Fitting an antibody Fv to a DUF3006 domain

A lysine stands on a loop beside the strands of our target, a DUF3006 domain-containing protein from Bacillota, and the starting antibody meets it with a glutamate. None of these binders has been made or assayed, so every structure and binding effect is a prediction.

The target reads: MESMKQLVIDRLDGKYAICTDSDQKFYAIELPEVPQGAKAGSVLRITDEGELQLDVEATQRRQQGPQGKRGGQKR

The starting Fv reads: VH: QVQLVQSGAEVKKPGASVKLSCKASGFTLSSYIISWVRQAPGQGLEWMGEIYSGSGKTNYAQKFQGRVTITADTSTSTAYMELSSLRSEDTAVYYCARLNVYRDGFRFGIAGVIFDSWGQGTLVTVSS VL: DIQMTQSPSSLSASVGDKVTITCHASQGIYNLLAWYQQKPGKAPKPLIYAASSLQSGVPSRFSGGGSGADYTLTISSLQPEDFATYYCQQIGSSPDTFGQGTKVEIK

Predicted complex (target, then binder):
């Protein structure tokens, strides 16, 4: 069984969503093929059937970023 | 055999319009984007616009917006470009070209694009 | 609009020389870059797509490289038929834009 491939949307412009995979390879995806609700920073996964899906959990983890303690008090 | 055959040379006066044709053979026109690219004497290549031949959707370079109209007739496998309000600066060879898409990894992923087939070019001369 | 700037605008070289042409984009273009060869009186001929992939039938002495905003076309050993003008093109952002061309002349 092949492992599921994930893509991160780097940029959407008027024609393509520009994405990267875990190997740092770039892909352009035509906008009608992009799952609804996806935007820059969204994580997409490719299913075993070859379809694109928005990976909501992975997107949320990536959007959390570093723990948001801005005041480096104990620094 | 993929081929794009363009209409013959045109001589026009300033203010006139020209409509050029580009007949496709060896592929299904409605499945491809056709672009028009021009080249003034001694100059480089200049992209004018494109048509998604199946849907009729067009995109034009801002420089030509309002003067250029690109159309496609899939029943005759022919794309057209019309340029209006001609000036002497519009003297150029006009090419049609087919955009080819290379996919990699999965069916939606575009890894590369290139104009892989070009028409022979049509000289349009605009002079008094 | 993404501007494409080629260097040099022209060069003179001898048969057998290594030739390198550069193409600079005004912003990153994600390897959505093509190279074309054009001889006088003829339509451009496709050489390279995706920055480094050779079009079918193109001799292996041609190679492409680079990433981000900076790309190269290299001819490893110039042949008589390679004297031509070369254009880069970005196709990732509308409008599509070409570099101004690099003329490779016989020395």
């Amino acid at each position: 069984m092949e492992s599921m491939k994930q893509l991160v949307i780097d940029r959407l412009d008027g024609k393509y969503a520009i994405c990267t995979d875990s190997d740092q390879k770039f892909y352009a995806i035509e906008l009608p093929e992009v799952p609804q609700g996806a935007k820059a920073g969204s994580v997409l996964r490719i299913t075993d059937e070859g379809e694109l899906q928005l990976d909501v959990e992975a997107t949320q983890r990536r959007q959390q970023g570093p723990q948001g303690k801005r005041g480096g008090q104990k620094r | 055999q993929v081929q794009l055959v363009q209409s013959g040379a045109e001589v026009k006066k300033p203010g006139a319009s020209v409509k050029l044709s580009c007949k496709a053979s060896g592929f299904t026109l409605s499945s491809y984007i056709i672009s028009w690219v021009r080249q003034a004497p001694g100059q480089g290549l200049e992209w004018m616009g494109e048509i998604y031949s199946g849907s009729g959707k067009t995109n034009y370079a801002q420089k030509f917006q309002g003067r250029v109209t690109i159309t496609a007739d899939t029943s005759t496998s022919t794309a057209y470009m019309e340029l209006s309000s001609l000036r002497s600066e519009d003297t150029a060879v006009y090419y049609c070209a087919r955009l080819n898409v290379y996919r990699d990894g999965f069916r939606f992923g575009i890894a590369g694009v290139i104009f892989d087939s070009w028409g022979q070019g049509t000289l349009v001369t605009v002079s008094s | 609009d993404i501007q494409m700037t080629q260097s040099p605008s022209s060069l003179s070289a001898s048969v057998g020389d290594k030739v390198t042409i550069t193409c600079h984009a005004s912003q990153g273009i994600y390897n959505l870059l093509a190279w074309y060869q054009q001889k006088p009186g003829k339509a451009p001929k496709p050489l390279i797509y995706a920055a480094s992939s050779l079009q079918s039938g193109v001799p292996s002495r041609f190679s492409g490289g680079g990433s981000g905003a900076d790309y190269t076309l290299t001819i490893s050993s110039l042949q008589p038929e390679d004297f031509a003008t070369y254009y880069c093109q970005q196709i990732g952002s509308s409008p599509d834009t070409f570099g101004q061309g690099t003329k490779v002349e016989i020395k």

Numbering runs sequentially along each chain. Binder residues carry VH or VL, and all others are the target's.

That lysine, Lys15, pairs with VH Glu50. In CDR-H3, VH Arg103, VH Asp104 and VH Arg107 form salt bridges with Glu30, Lys25 and Glu51, while VH Phe106, VH Phe108 and VH Ile110 supply nonpolar packing. From CDR-L1, VL Tyr30 lies against Arg11, Ile18 and Phe26. Each trial modifies the best design so far, the incumbent.

We begin with VL Gly28 to Arg in CDR-L1 and VL Gly92 to Val in CDR-L3, for a predicted gain. The arginine only grazes Arg11 and Phe26. At VL 92, faint contact with Asp13 and Tyr16 gives way to a main-chain hydrogen bond with Lys15, perhaps because valine steadies the loop. Both substitutions enter the incumbent.

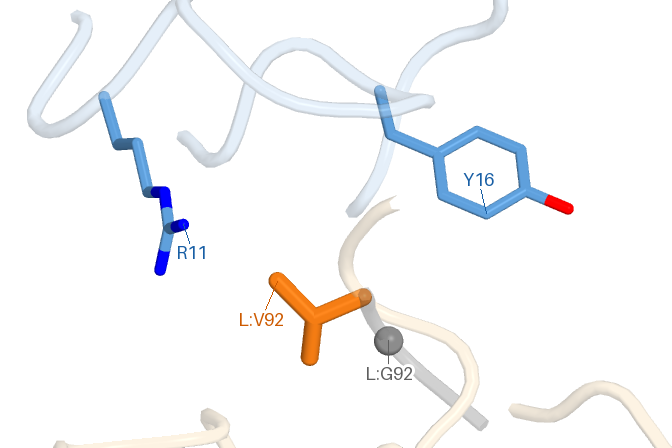
VL Gly92 to Val near target Arg11 and Tyr16, with the old side chain gray, the new one orange and target residues blue. These views use one predicted model apiece and draw its polar contacts as dashes; the text goes by what most predictions agree on, which may be fewer bonds.

Next come VL Gln27 to Trp and VL Tyr30 to Trp, both in CDR-L1, and they are expected to hurt. The glutamine hydrogen bonds to Arg11, and the tyrosine packs beside it. With two tryptophans, the complex cannot be placed reliably. Their bulk may be excessive, but we cannot single out either.

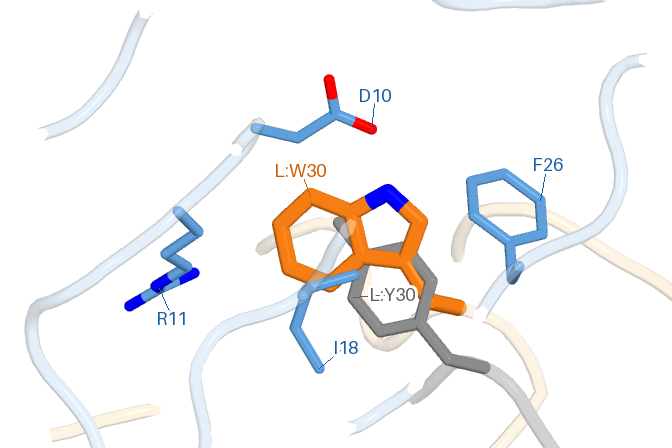
VL Tyr30 to Trp, with target Asp10, Arg11, Ile18 and Phe26.

Returning VL Val92 to Gly on its own is predicted to weaken binding. The main-chain bond to Lys15 disappears, leaving glancing contacts with Arg11, Asp13, Tyr16 and Ile18. Valine therefore helps in this setting, and it stays.

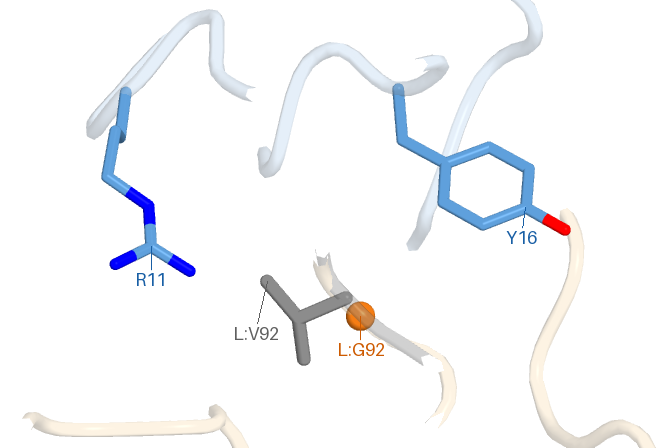
VL Val92 to Gly, with target Arg11 and Tyr16.

VH Phe108 to Leu, combined with VL Tyr30 to Ser, brings a large predicted loss. In the incumbent, the phenylalanine rests on Glu33, Glu51 and Leu52, and the tyrosine covers Arg11, Ile18 and Phe26. Removing both rings leaves no dependable binding arrangement, so there are no new contacts to examine.

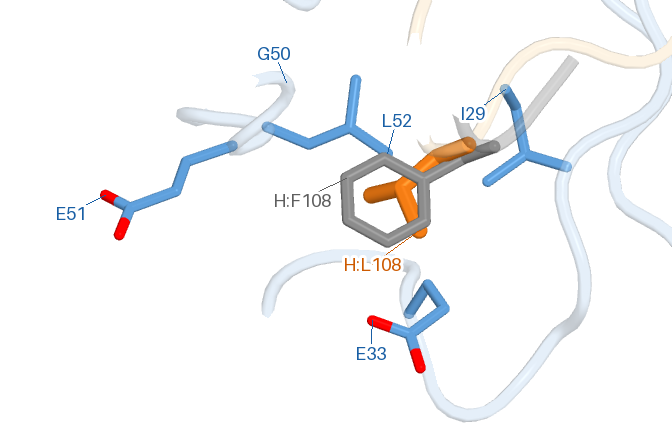
VH Phe108 to Leu, with target Ile29, Glu33, Gly50, Glu51 and Leu52.

Now take VL Leu32 to Phe in CDR-L1 together with VL Val92 to Gly. The pair is predicted to strengthen binding. Where leucine only brushed Tyr16, Ile18 and Ala28, phenylalanine packs against Ile18, Phe26, Tyr27 and Ala28. Its neighbors engage too: VL Arg28 gains a backbone hydrogen bond to Arg11, VL Tyr30 reaches Asp10, and VL Asn31 meets Phe26. The main-chain bond to Lys15 goes, as does the packing of VH Ile110 on Tyr16. Since glycine alone was unfavorable, the likely source of the gain is the broad ring lying across these strands. We carry both forward.

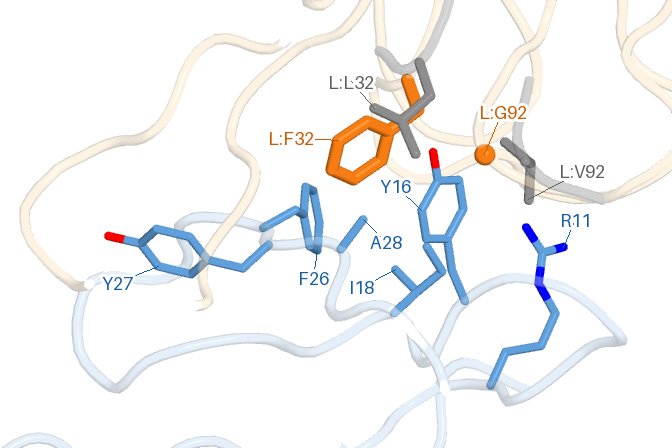
VL Leu32 to Phe and VL Val92 to Gly, with target Arg11, Tyr16, Ile18, Phe26, Tyr27 and Ala28.

VH Tyr52 to Asn in CDR-H2, with VH Ile110 to Arg, is expected to hurt badly. The tyrosine's light touch on Lys15 and Glu30 vanishes. The arginine looks attractive, keeping isoleucine's main-chain bond to Ala28 while adding a hydrogen bond to Tyr16 and a salt bridge to Glu30. Yet side-chain packing on Ala28 goes, along with the links from VH Arg107 to Glu51, VL Arg28 to Arg11 and VL Ser93 to Asp13. New local bonds may come at the expense of the wider fit.

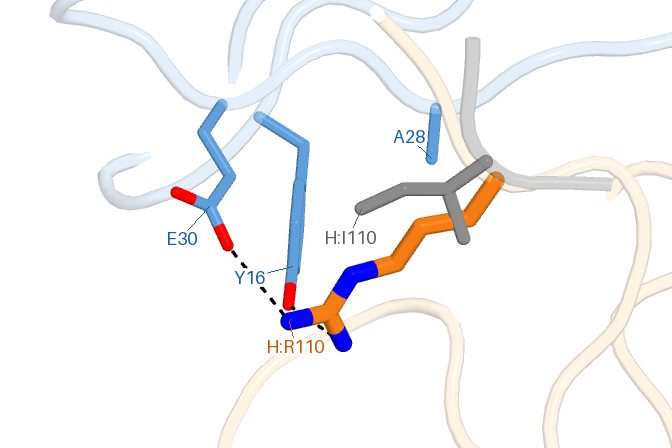
VH Ile110 to Arg, with target Tyr16, Ala28 and Glu30.

Lengthening VH Asp104 to Glu gives a predicted gain. Both acids pack against Lys25 and form a salt bridge with it, so the contacts do not explain the difference. The extra methylene might let the charges meet with less strain. Glutamate joins the incumbent.

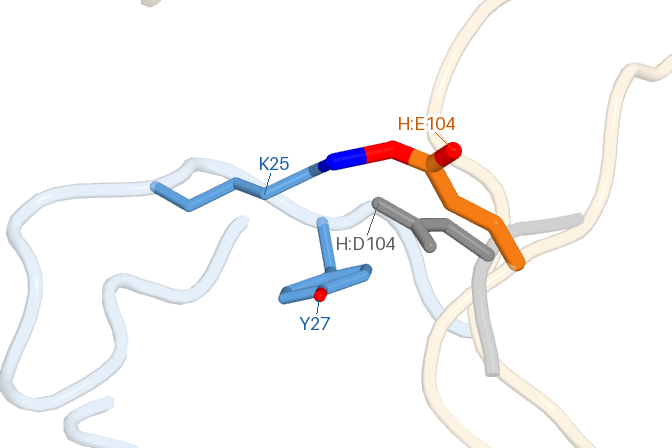
VH Asp104 to Glu, with target Lys25 and Tyr27.

With VH Ile110 to Leu and VL Arg28 to Glu, binding is predicted to weaken. Both backbone bonds, to Ala28 and Arg11, survive. Leucine still packs on Ala28 but trades Glu30 for Tyr16. Either the altered branching or the new negative charge could be responsible, and the incumbent stands.

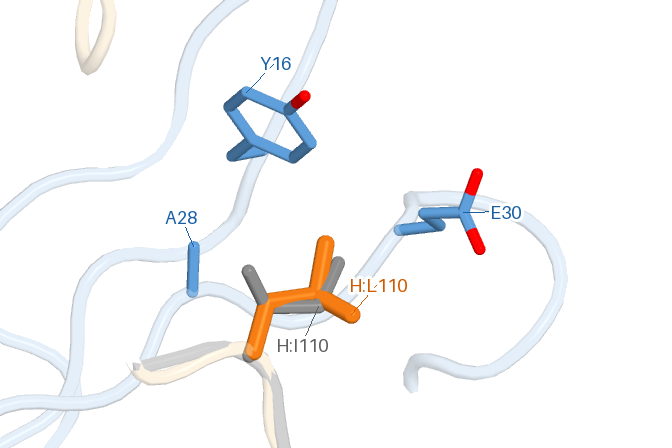
VH Ile110 to Leu, with target Tyr16, Ala28 and Glu30.

The trial of VL Asn31 to Leu and VL Gly92 to Ser yields a large predicted loss. The binder shifts on the target, and both VL 31 and VL Phe32 lose their hold on Phe26. Whereas glycine hovered near Asp13, Tyr16 and Ile18, serine makes a backbone hydrogen bond to Lys5. Leaving the Phe26 patch plausibly costs more than that bond returns.

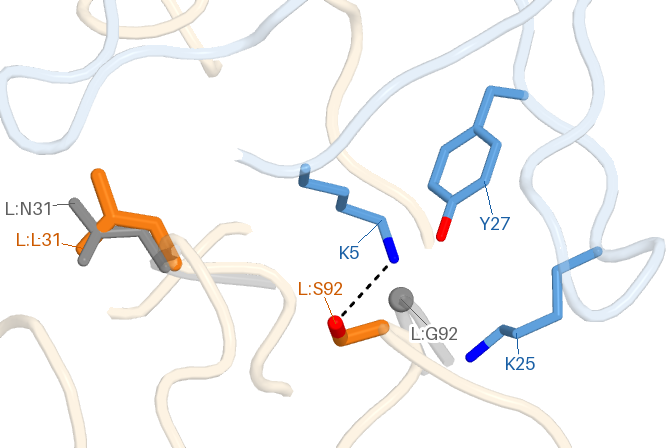
VL Gly92 to Ser and VL Asn31 to Leu, with target Lys5, Lys25 and Tyr27 and the earlier binder overlaid on the new pose.

VL Arg28 to Gly, alongside VL Asp96 to Arg in CDR-L3, is predicted to weaken binding sharply. In the incumbent, the arginine's backbone bonds to Arg11 and the aspartate pairs with Lys15. The variant finds no trustworthy placement. Facing a lysine with another positive charge is the natural suspect, though this trial alone cannot settle it.

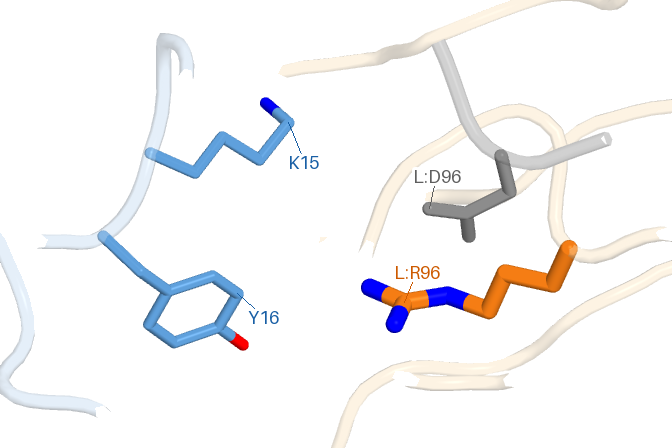
VL Asp96 to Arg, with target Lys15 and Tyr16.

For VH Phe108 to Tyr with VL Ser94 to Gly in CDR-L3, predicted binding is essentially unchanged. Tyrosine keeps the packing on Glu33 and Leu52 and adds a hydrogen bond to Glu51. Glycine gives up serine's backbone bond to Asp13 and its packing on Lys15, while other residues pick up contact with Tyr16 and Arg11. Gains and losses may cancel, and neither substitution is kept.

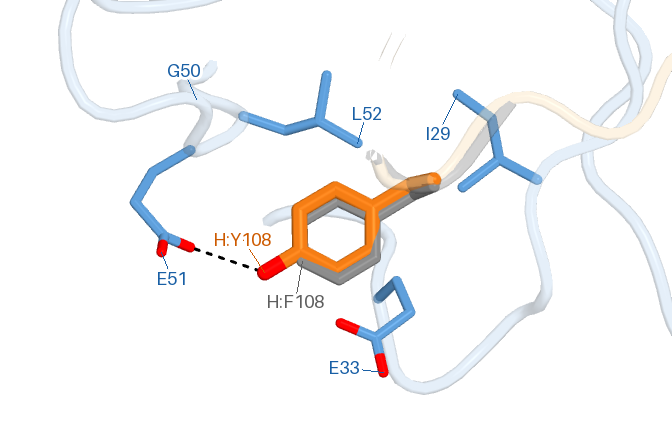
VH Phe108 to Tyr, with target Ile29, Glu33, Gly50, Glu51 and Leu52.

Here is VL Tyr30 to Ser by itself, and the predicted loss is large. Tyrosine spans Asp10, Arg11, Ile18 and Phe26, whereas serine reaches only Phe26. The neighboring bond from VL Arg28 to Arg11 also breaks. The ring appears both to cover this patch and to hold its own loop in position.

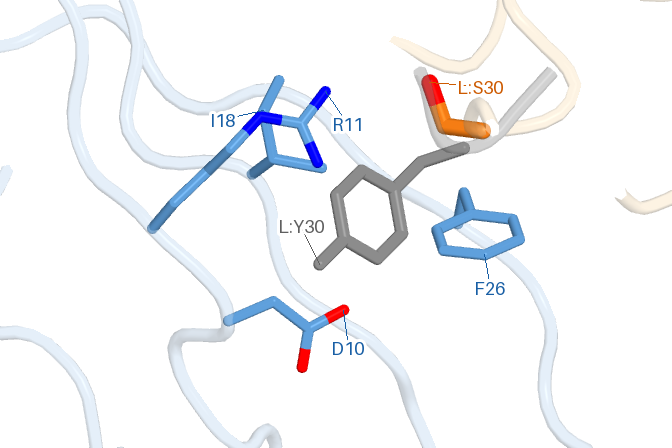
VL Tyr30 to Ser, with target Asp10, Arg11, Ile18 and Phe26.

VL Arg28 to Gly alone leaves predicted binding about level. The hydrogen bond to Arg11 comes from the backbone, so glycine makes it too. This points to VL Asp96 to Arg as the damaging half of the earlier pair. The incumbent keeps its arginine.

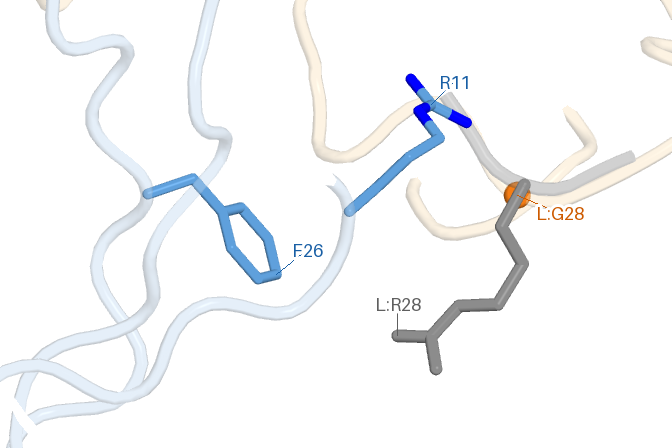
VL Arg28 to Gly, with target Arg11 and Phe26.

VH Phe106 to Tyr, paired with VL Ser94 to Asn, is expected to hurt a great deal. Phenylalanine nestles among Leu7, Tyr27, Ile29, Ile46 and Leu52. Tyrosine leaves Ile29 and Leu52, touching Lys5 and hydrogen bonding to Asp21. Its hydroxyl may draw the ring out of this greasy pocket. But asparagine also exchanges the Asp13 and Lys15 contacts for packing on Gly14, so the cause remains uncertain.

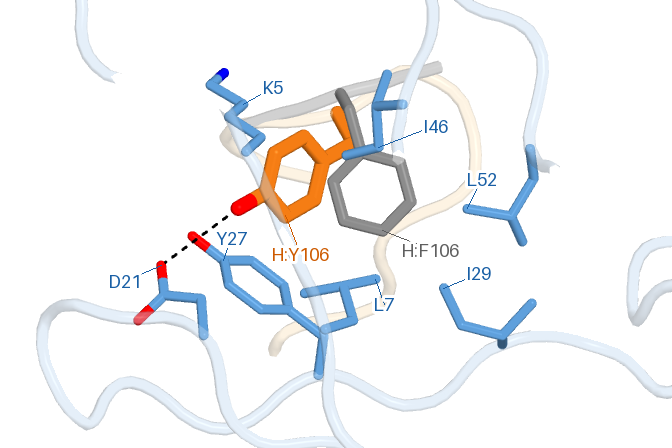
VH Phe106 to Tyr, with target Lys5, Leu7, Asp21, Tyr27, Ile29, Ile46 and Leu52.

We revisit VH Phe108 to Leu with VL Tyr30 to Ser, now in the current incumbent, and get a predicted loss. Leucine retains Glu33 and Leu52, although VH Phe106 loses Leu52. Serine touches Phe26 and hydrogen bonds to Arg11, but abandons Asp10 and Ile18, and the VL Arg28 bond breaks. Serine alone fared worse still, so the missing tyrosine probably accounts for the damage.

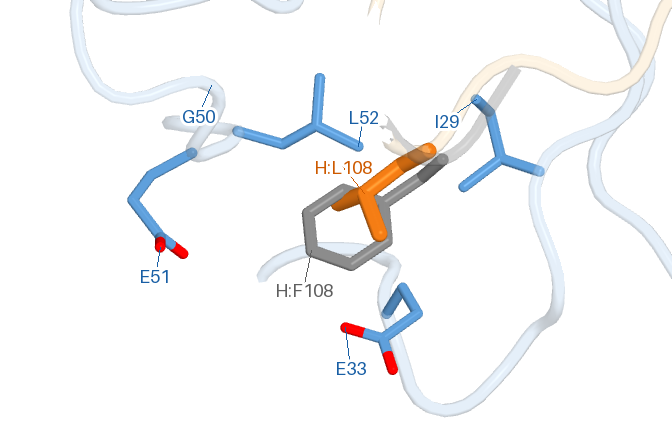
VH Phe108 to Leu, with target Ile29, Glu33, Gly50, Glu51 and Leu52.

The best design thus differs from the start by VL Gly28 to Arg, VL Leu32 to Phe and VH Asp104 to Glu. It is predicted to bind far better, with moderate confidence in the modelled interface.

Its sequence is: VH: QVQLVQSGAEVKKPGASVKLSCKASGFTLSSYIISWVRQAPGQGLEWMGEIYSGSGKTNYAQKFQGRVTITADTSTSTAYMELSSLRSEDTAVYYCARLNVYREGFRFGIAGVIFDSWGQGTLVTVSS VL: DIQMTQSPSSLSASVGDKVTITCHASQRIYNFLAWYQQKPGKAPKPLIYAASSLQSGVPSRFSGGGSGADYTLTISSLQPEDFATYYCQQIGSSPDTFGQGTKVEIK

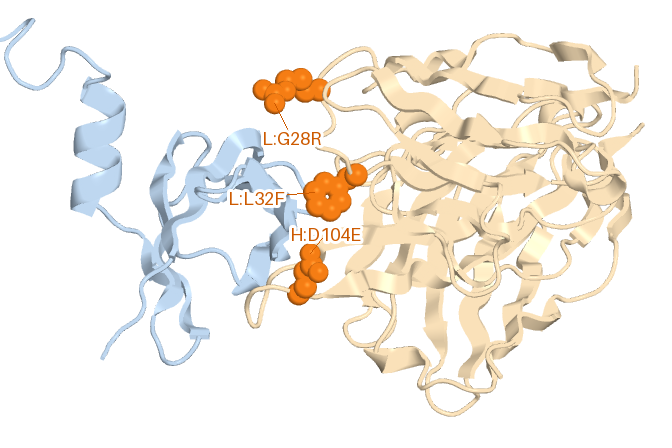
The final complex, with the target pale blue, the binder pale orange and side chains that differ from the start as orange spheres.

So what does this target want? The predictions favor aromatic cover over Ile18 and Phe26, from tyrosine at VL 30 and phenylalanine at VL 32. On the heavy chain, the preferred design keeps phenylalanine at VH 106 in the nonpolar pocket, a hydrophobic side chain at VH 108 against Leu52, and isoleucine at VH 110 on Ala28, though those positions were varied only in pairs.

Around this packing, the predictions favor matched charges: glutamate at VH 104 for Lys25, and acids at VL 96 and VH 50 for Lys15. The unvaried arginines at VH 103 and VH 107 face Glu30 and Glu51, while VL 28 contributes mainly its backbone. The models argue against shrinking VL Tyr30 to serine, against a positive charge opposite Lys15, and against any new hydrogen bond that costs the surrounding fit.